Student: The target is an acylphosphatase from unclassified Candidatus Micrarchaeota: MVFGKFVNVNARIHVDGLVQGVNYRSFTFSNARELGIVGSVENLPDGTVGIECEGEKKLIEQFVALCKRGPSGALIRKVDVAYGKPRGKFKNFSVKF

The starting antibody Fv is: VH: QVQLKQSGAELVRPGASVKLSCKASGYLFNVFGMNWLKKRPGQGLEWIARIYLDDDEIYYNENFKDKATLTAEKSSSNVYMQLSSLTSEDSAVYFCARSPPKGSAINPRLINVWGTGTTVTVSS VL: DIVMTQSQKFMSTSGGDRVSITCKTSQNIGTDVAWFQQKPGQSPKLLIYSASTRHTGVSDRFTGSGSGTEFIFTISYAQSEDLADYFCHQIYTDPTTFGAGTKLELK

Predicted complex (target, then binder):
Amino acid sequence: MVFGKFVNVNARIHVDGLVQGVNYRSFTFSNARELGIVGSVENLPDGTVGIECEGEKKLIEQFVALCKRGPSGALIRKVDVAYGKPRGKFKNFSVKF
Amino acid sequence: QVQLKQSGAELVRPGASVKLSCKASGYLFNVFGMNWLKKRPGQGLEWIARIYLDDDEIYYNENFKDKATLTAEKSSSNVYMQLSSLTSEDSAVYFCARSPPKGSAINPRLINVWGTGTTVTVSS
Amino acid sequence: DIVMTQSQKFMSTSGGDRVSITCKTSQNIGTDVAWFQQKPGQSPKLLIYSASTRHTGVSDRFTGSGSGTEFIFTISYAQSEDLADYFCHQIYTDPTTFGAGTKLELK
């Protein structure tokens, strides 16, 4: 009943800065769940955070903006975003360890 | 923190109208849906209507289409419901409640946050 | 409209026991069911959606199961803070509809 046409996208987001150990993954998880975006977030070995997500284009754009702000404890130096075609492999949003 | 604060209790006369408000905070108001629901003692909840704030589309329960009117003021993050031609059957607690966005992977009919409730008493 | 039936109006617990509440629907709704907890004087709280998915922050003592026309909500070992009303909600189609609720009481 509330269904319309939606354009889905994939986004890969790479976050550099003081972003590990500052609740960045928890912040990301909470916002993704609120917006109903699927994907994953993980701490990377080089101290950065990697995100892959899929969802409706407007919602993904809102999510990217939230990722660029981050939680209050983070110091974000650089955020790289790459958009692409949906891969369709995610069922929920999860934190990878 | 997500909060839905509702206006205070209303005592109204039969035949009058009342406008209830729901102030949202702590989330991206213009992206989500907002519902209104009715609860009378000894009865289950009834869904009245839902507005999606991204496109202002409104969906009404047929039983309430001539009773309830939803509006929104995006600049103040308020959703309103006007109830018209009040009778004793309209005496109830009314809740506003948030739904996920359209296009969400989560069902946009889901109710995931509830307001504080507003009691309306229609005097005879 | 889809009728949501909770045949048990009341259930009793002595504490520490398993409590299960059933919700039956008048037609197949897949897994489009949510479960709510409501304590006196409070707004409802979402516990389970999509029949079995726990909402963020909800204790793993609460589980949901079922599909189609029969859904079960379970508290694995009931505690005093679990004394509340519990109701199911279908999100399959508008108008979305609710069960009448089951009140969990201390025996």
């Amino acid at each position: 009943m509330v269904f319309g046409k939606f354009v889905n996208v994939n986004a890969r987001i790479h976050v550099d800065g003081l972003v590990q150990g500052v609740n960045y993954r928890s912040f990301t998880f909470s916002n993704a769940r609120e917006l109903g975006i699927v994907g994953s977030v993980e701490n990377l070995p080089d101290g950065t955070v990697g995100i892959e997500c899929e969802g409706e284009k407007k919602l993904i754009e809102q999510f990217v903006a939230l990722c660029k702000r981050g939680p209050s404890g983070a110091l974000i130096r650089k955020v790289d975003v790459a958009y692409g075609k949906p891969r369709g492999k995610f069922k929920n949003f999860s934190v990878k360890f | 923190q997500v909060q839905l604060k509702q206006s205070g209790a209303e005592l109204v006369r039969p035949g009058a109208s009342v406008k209830l408000s729901c102030k949202a905070s702590g989330y991206l108001f213009n992206v989500f849906g907002m519902n209104w629901l009715k609860k009378r003692p000894g009865q289950g909840l009834e869904w009245i209507a839902r507005i999606y704030l991204d496109d202002d589309e409104i969906y009404y329960n047929e039983n309430f289409k001539d009773k309830a009117t939803l509006t929104a003021e995006k600049s103040s993050s308020n959703v309103y419901m006007q109830l018209s031609s009040l009778t004793s059957e309209d005496s109830a607690v009314y809740f506003c409640a948030r739904s996920p966005p359209k296009g969400s992977a989560i069902n946009p009919r889901l109710i995931n946050v509830w307001g504080t409730g507003t009691t309306v008493t229609v005097s005879s | 409209d889809i009728v949501m039936t909770q045949s048990q109006k009341f259930m009793s617990t002595s504490g520490g026991d398993r409590v299960s509440i059933t919700c039956k629907t008048s037609q197949n709704i897949g897994t489009d069911v949510a479960w709510f907890q409501q304590k006196p004087g409070q707004s409802p709280k979402l516990l389970i959606y999509s029949a079995s998915t726990r909402h963020t922050g909800v204790s793993d003592r609460f589980t949901g199961s079922g599909s189609g026309t029969e859904f079960i909500f379970t508290i694995s070992y009931a505690q005093s803070e679990d004394l509340a009303d519990y109701f199911c909600h279908q999100i399959y189609t508008d108008p979305t509809t609710f069960g009448a609720g089951t009140k969990l009481e201390l025996k």

Tutor: All structures and binding outcomes here are predictions, with no measured affinities behind them.

Student: Numbering sequentially along each chain, the first round pairs heavy Gly103Leu with heavy Arg109His. What happens?

Tutor: The pair is predicted to impair binding severely, so the starting design remains the running best. In its CDR-H3, Gly103 lies beside the target's Phe6, Glu56 and Leu59, while Arg109 rests against target Met1 and Val2. The variant has no reliable pose. Leucine may crowd the site, but the two swaps cannot be judged separately.

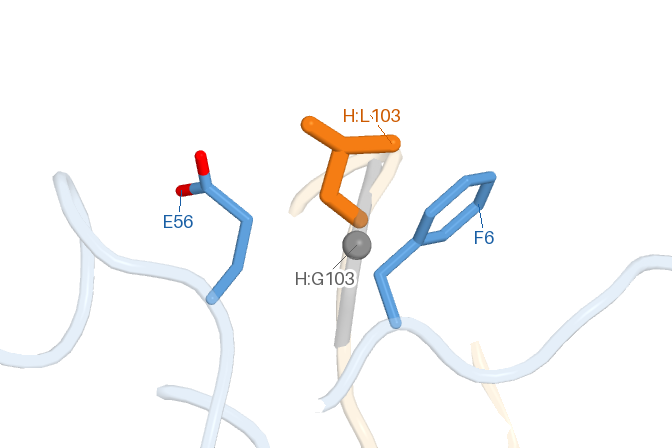
Heavy Gly103Leu near target Phe6 and Glu56, with the old side chain gray, the new one orange and target residues blue. Each close-up shows one of several predicted models, with close polar atoms joined by dashes; some don't hold up in repeat predictions, and the text doesn't count them.

Student: What about heavy Leu28Val with heavy Ser104Gly?

Tutor: This design is predicted to bind better and becomes the running best. In CDR-H1, Leu28 touches target Leu66, whereas Val28 reaches both Leu66 and Gln62. Gly104 gives up serine's hydrogen bond to the backbone of target Leu35. Meanwhile, heavy Val31 gains packing against target Leu59, and heavy Ala105 against target Gly36. The smaller residues may let both loops settle closer.

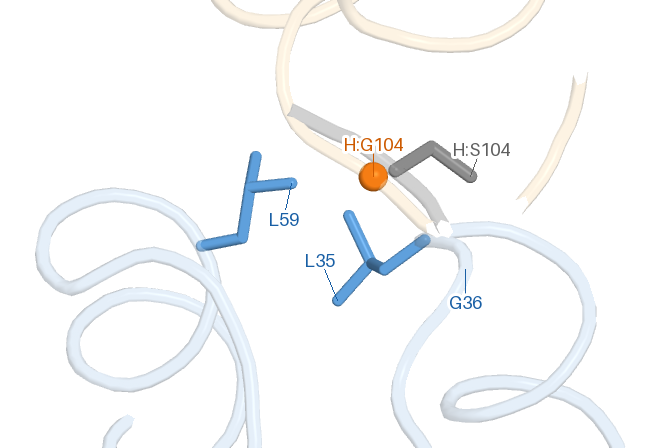
Heavy Ser104Gly beside target Leu35, Gly36 and Leu59.

Student: How does heavy Ile106Tyr fare?

Tutor: It is predicted to be tolerated, with no real gain, and is not kept. Tyrosine preserves isoleucine's contact with target Gly36 and adds a hydrogen bond to the backbone of target Arg33. That bond may merely repay the cost of taking polar groups out of water.

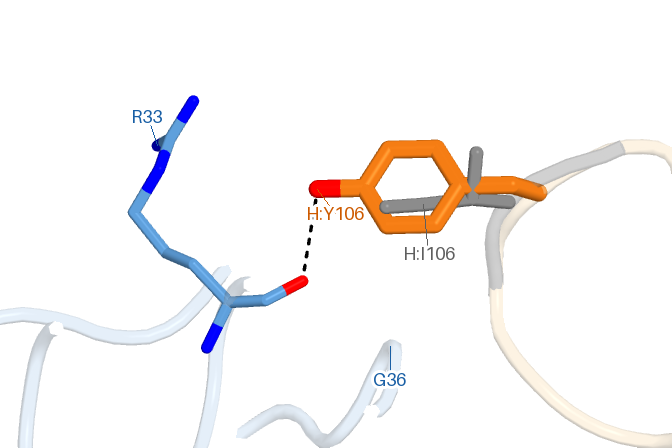
Heavy Ile106Tyr with target Arg33 and Gly36.

Student: And heavy Gly103Val alone?

Tutor: Predicted binding is far weaker, so glycine stays. Its light brush with target Phe6, Glu56 and Leu59 gives way to a complex that cannot be placed with confidence. Since leucine also appears in a much poorer variant, I infer that this position needs glycine's small size or backbone freedom.

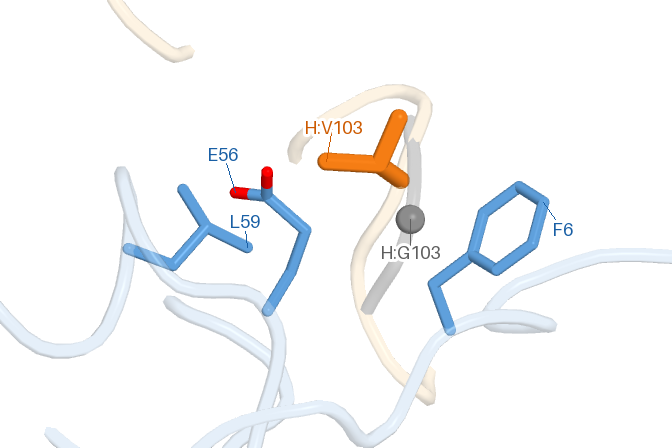
Heavy Gly103Val among target Phe6, Glu56 and Leu59.

Student: The next round combines heavy Lys102Pro, light Arg54Ile and light His55Arg.

Tutor: That combination is greatly inferior by the score and is dropped. In the running best, Lys102 lies against target Phe6, and the two CDR-L2 residues only graze target Arg33. No dependable pose remains. Proline could distort CDR-H3, or the incoming arginine could repel Arg33, but neither effect is isolated.

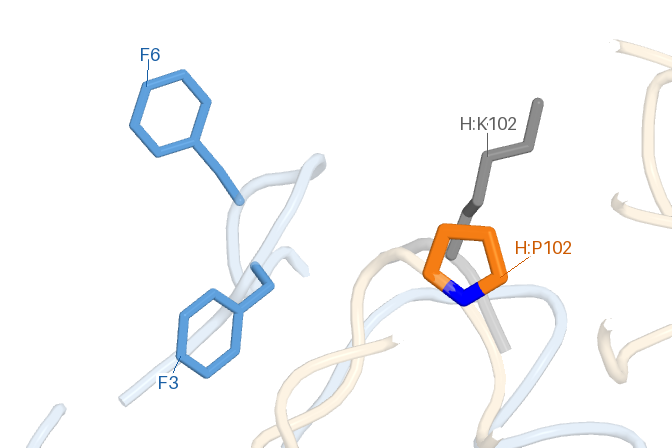
Heavy Lys102Pro near target Phe3 and Phe6.

Student: What does heavy Pro101Asn do?

Tutor: It is predicted to be very damaging, and proline is retained. Pro101 nestles against Leu35 and Leu59, hydrophobic residues on the target's helices, whereas the asparagine variant has no convincing pose. A polar amide probably suits that patch poorly, and the loop also loses proline's rigidity.

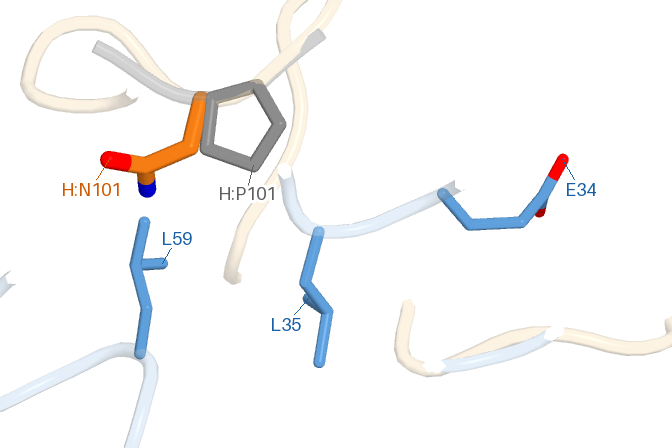
Heavy Pro101Asn, laid onto the earlier design's pose, with target Glu34, Leu35 and Leu59.

Student: What comes of light Thr56Ile?

Tutor: Predicted binding is about the same, so the running best stands. This CDR-L2 threonine skims target Phe29 and Arg33, while isoleucine packs against Phe29. A hydrophobic side chain suits an aromatic neighbor, but this contact may be too peripheral to matter much.

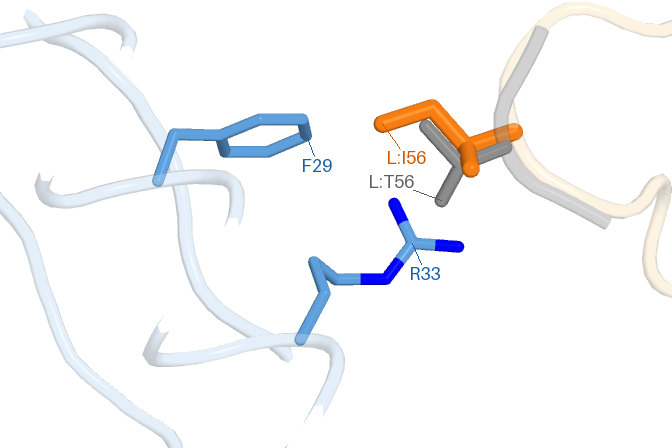
Light Thr56Ile beside target Phe29 and Arg33.

Student: And heavy Lys102Gln?

Tutor: This swap is predicted to improve binding and is carried forward. Both side chains lie against target Phe6, but with glutamine present, heavy Asp55 in CDR-H2 gains contact with target Lys5. Removing a positive charge near Lys5 plausibly eases repulsion while preserving the packing.

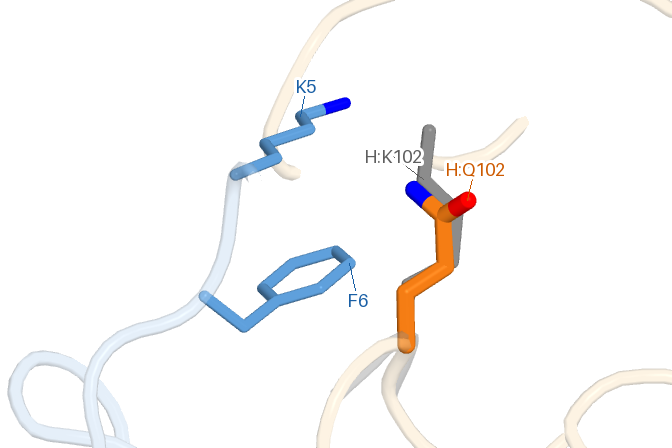
Heavy Lys102Gln with target Lys5 and Phe6.

Student: With Gln102 in place, what does heavy Ile106Tyr do?

Tutor: Again the score hardly moves, and isoleucine stays. Tyrosine keeps the contact with target Gly36 and makes the same hydrogen bond to target Arg33's backbone. An extra bond in a model need not mean tighter predicted binding.

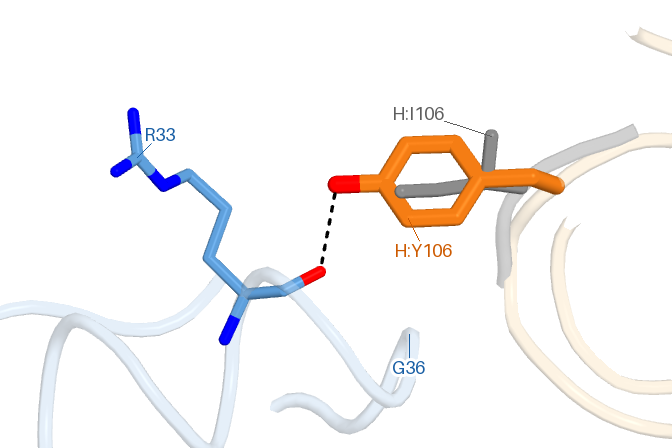
Heavy Ile106Tyr next to target Arg33 and Gly36.

Student: How about heavy Phe32Leu?

Tutor: The variant is predicted to bind far worse and is set aside. Phe32, in CDR-H1, covers target Glu34 and Leu35, while leucine holds no lasting contact with the target. Heavy Val28 also loses target Gln62, although heavy Tyr27 picks up target Arg69. Hydrophobicity alone seems insufficient here, and the ring's reach and broad face probably matter.

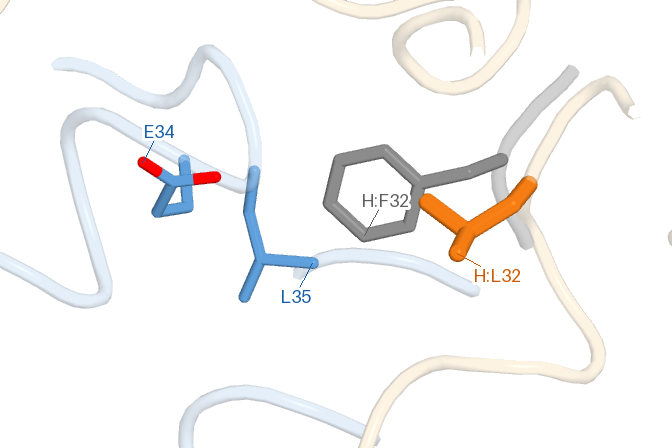
Heavy Phe32Leu by target Glu34 and Leu35.

Student: Next come heavy Arg98Leu and light Tyr49Val together.

Tutor: They are predicted to weaken binding sharply, so neither is kept. Arg98, at the base of CDR-H3, forms a salt bridge with target Glu34, and the framework residue Tyr49 just brushes target Arg33. The variant's placement is uncertain. Leucine cannot pair with a glutamate, making the bridge the likelier explanation, though losing tyrosine may contribute.

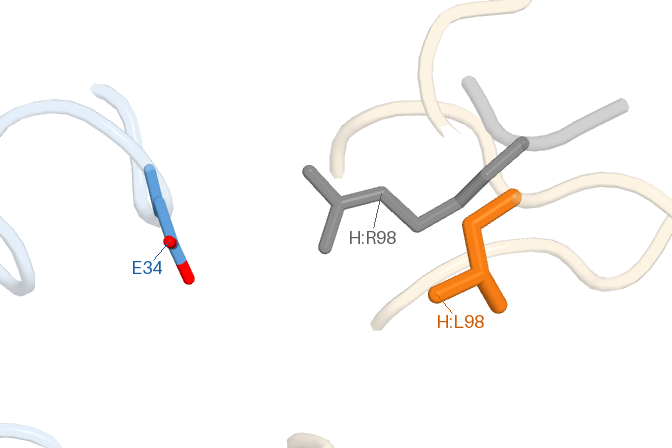
Heavy Arg98Leu opposite target Glu34.

Student: What if heavy Gly104Ser restores the original serine?

Tutor: Alone, it is inferior by the score, and glycine remains. Glycine only skirts target Leu35, Gly36 and Leu59. Serine packs against Gly36 but does not recover its earlier hydrogen bond, and heavy Ala105 loses its own packing there. In this setting, serine may nudge its neighbor away.

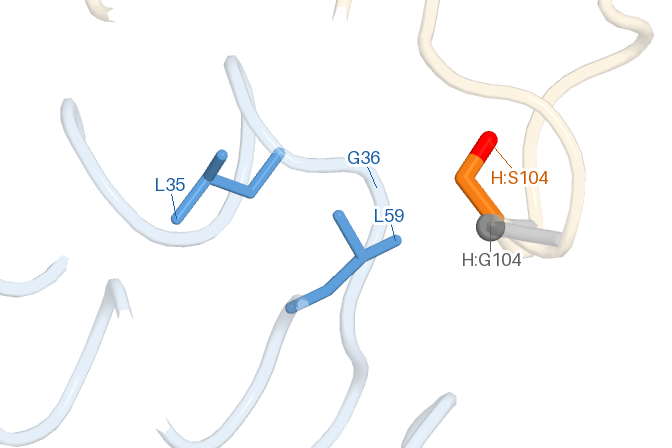
Heavy Gly104Ser near target Leu35, Gly36 and Leu59.

Student: And heavy Gly104Ser combined with heavy Ile106Tyr and light Thr56Val?

Tutor: Together they are predicted to be advantageous, and all three enter the running best. Ser104 and Tyr106 both touch target Gly36, and tyrosine again bonds to the backbone of target Arg33. Light Thr56, which by now hydrogen-bonds to Arg33, becomes a valine that packs against it. Neither heavy swap helps alone, so they may cooperate, or valine may supply the gain. The contacts do not settle which.

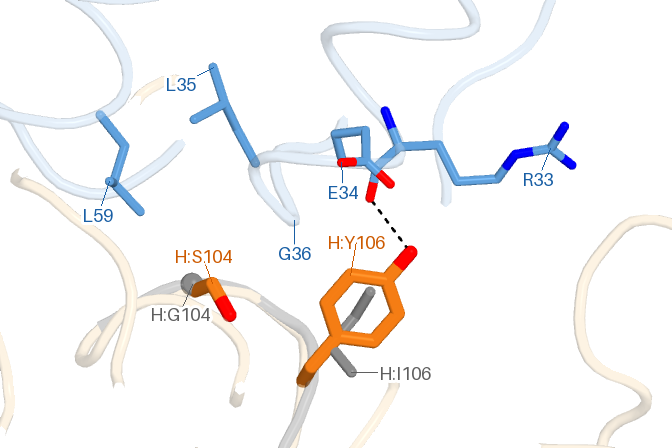
Heavy Ile106Tyr and Gly104Ser with target Arg33, Glu34, Leu35, Gly36 and Leu59.

Student: What about heavy Asp54Gly, heavy Ser104His and heavy Tyr106His?

Tutor: This trio is predicted to bind much more weakly and is discarded. Beforehand, Asp54 in CDR-H2 sits close to target Phe6 and Lys58, Ser104 meets target Gly36, and Tyr106 engages both Gly36 and target Arg33. Afterward there is no trustworthy pose. Histidine may be too bulky at 104, but any of the three could be responsible.

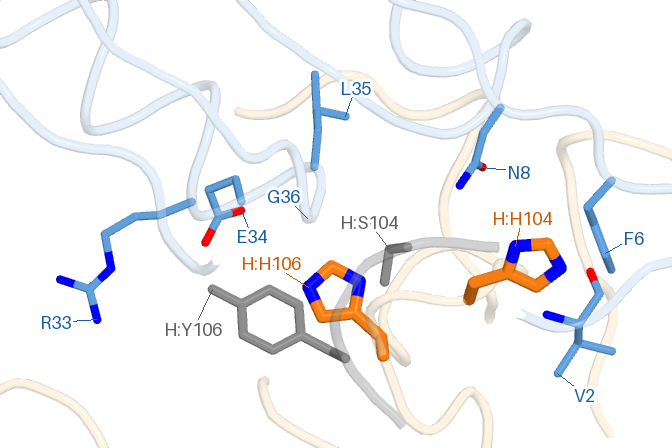
Heavy Tyr106His and Ser104His with target Val2, Phe6, Asn8 and Arg33 through Gly36.

Student: How does heavy Gln102Lys compare with the running best?

Tutor: It is predicted to bind worse, so glutamine stays. Lysine still lies against target Phe6, but heavy Pro101 loses its packing with target Leu35. This agrees with the earlier swap in the opposite direction, and suggests that a positive charge near target Lys5 unsettles the loop.

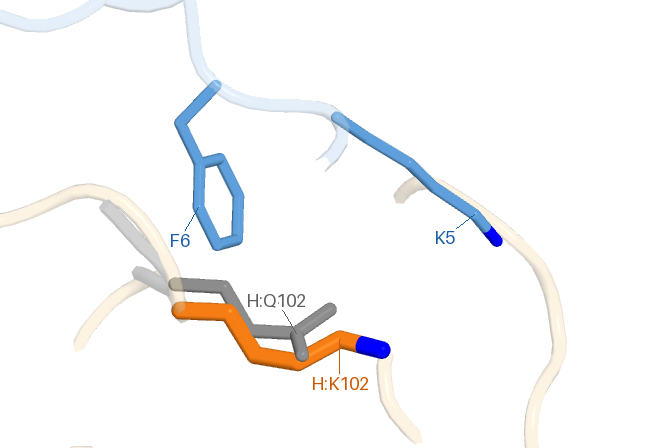
Heavy Gln102Lys beside target Lys5 and Phe6.

Student: And heavy Ala105Ile?

Tutor: The variant is predicted to bind more tightly and becomes the running best. Alanine and isoleucine both pack against target Gly36 and share a backbone-to-backbone hydrogen bond with it. Isoleucine may bury more surface or steady the loop, but the unchanged contacts leave the gain unexplained.

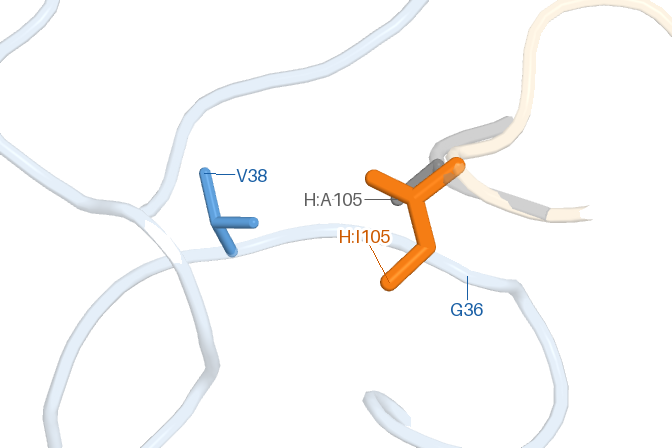
Heavy Ala105Ile near target Gly36 and Val38.

Student: Which design is best overall?

Tutor: That last one, which has a confidently modelled interface and is predicted to bind far better than the start. It carries heavy Leu28Val, Lys102Gln, Ala105Ile and Ile106Tyr, plus light Thr56Val, with heavy position 104 back at serine.

Its sequence is: VH: QVQLKQSGAELVRPGASVKLSCKASGYVFNVFGMNWLKKRPGQGLEWIARIYLDDDEIYYNENFKDKATLTAEKSSSNVYMQLSSLTSEDSAVYFCARSPPQGSIYNPRLINVWGTGTTVTVSS VL: DIVMTQSQKFMSTSGGDRVSITCKTSQNIGTDVAWFQQKPGQSPKLLIYSASTRHVGVSDRFTGSGSGTEFIFTISYAQSEDLADYFCHQIYTDPTTFGAGTKLELK

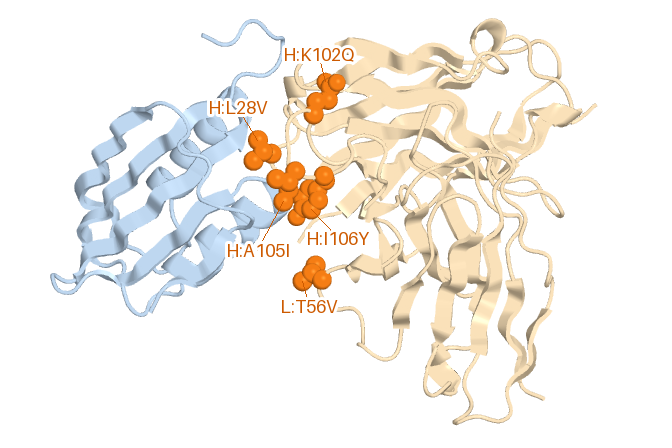
The final complex, with the target pale blue, the binder pale orange and side chains that differ from the start as orange spheres.

Student: So what does this target want from a binder?

Tutor: The predictions favor an interface carried by the heavy chain. Against the target's helices, they favor aromatic Phe32 over Glu34 and Leu35, and rigid, nonpolar Pro101 on Leu35 and Leu59. Compact hydrophobic Val28 meets target Gln62 and Leu66, while Val31 meets target Leu59. Heavy Arg98 supplies a positive partner for target Glu34, though it is never swapped alone.

Near the target's Lys5 and Phe6, they favor neutral glutamine at heavy 102, with acidic heavy Asp55 forming a salt bridge to Lys5. The backbone of heavy Asp54 also hydrogen-bonds to target Lys58. Around target Gly36, they favor glycine at heavy 103, a small residue at 104 whose best identity depends on context, and isoleucine at 105, bonded through its backbone. Heavy Tyr106 reaches target Arg33, but it appears in a gain only alongside heavy Ser104 and light Val56, and that valine is not among the final model's firm contacts.

The predictions argue against bulk at heavy 103, asparagine at 101, lysine at 102 and leucine in place of the ring at 32. Less certainly, they also discourage proline at heavy 102, histidine at 104 and removing the charge at 98.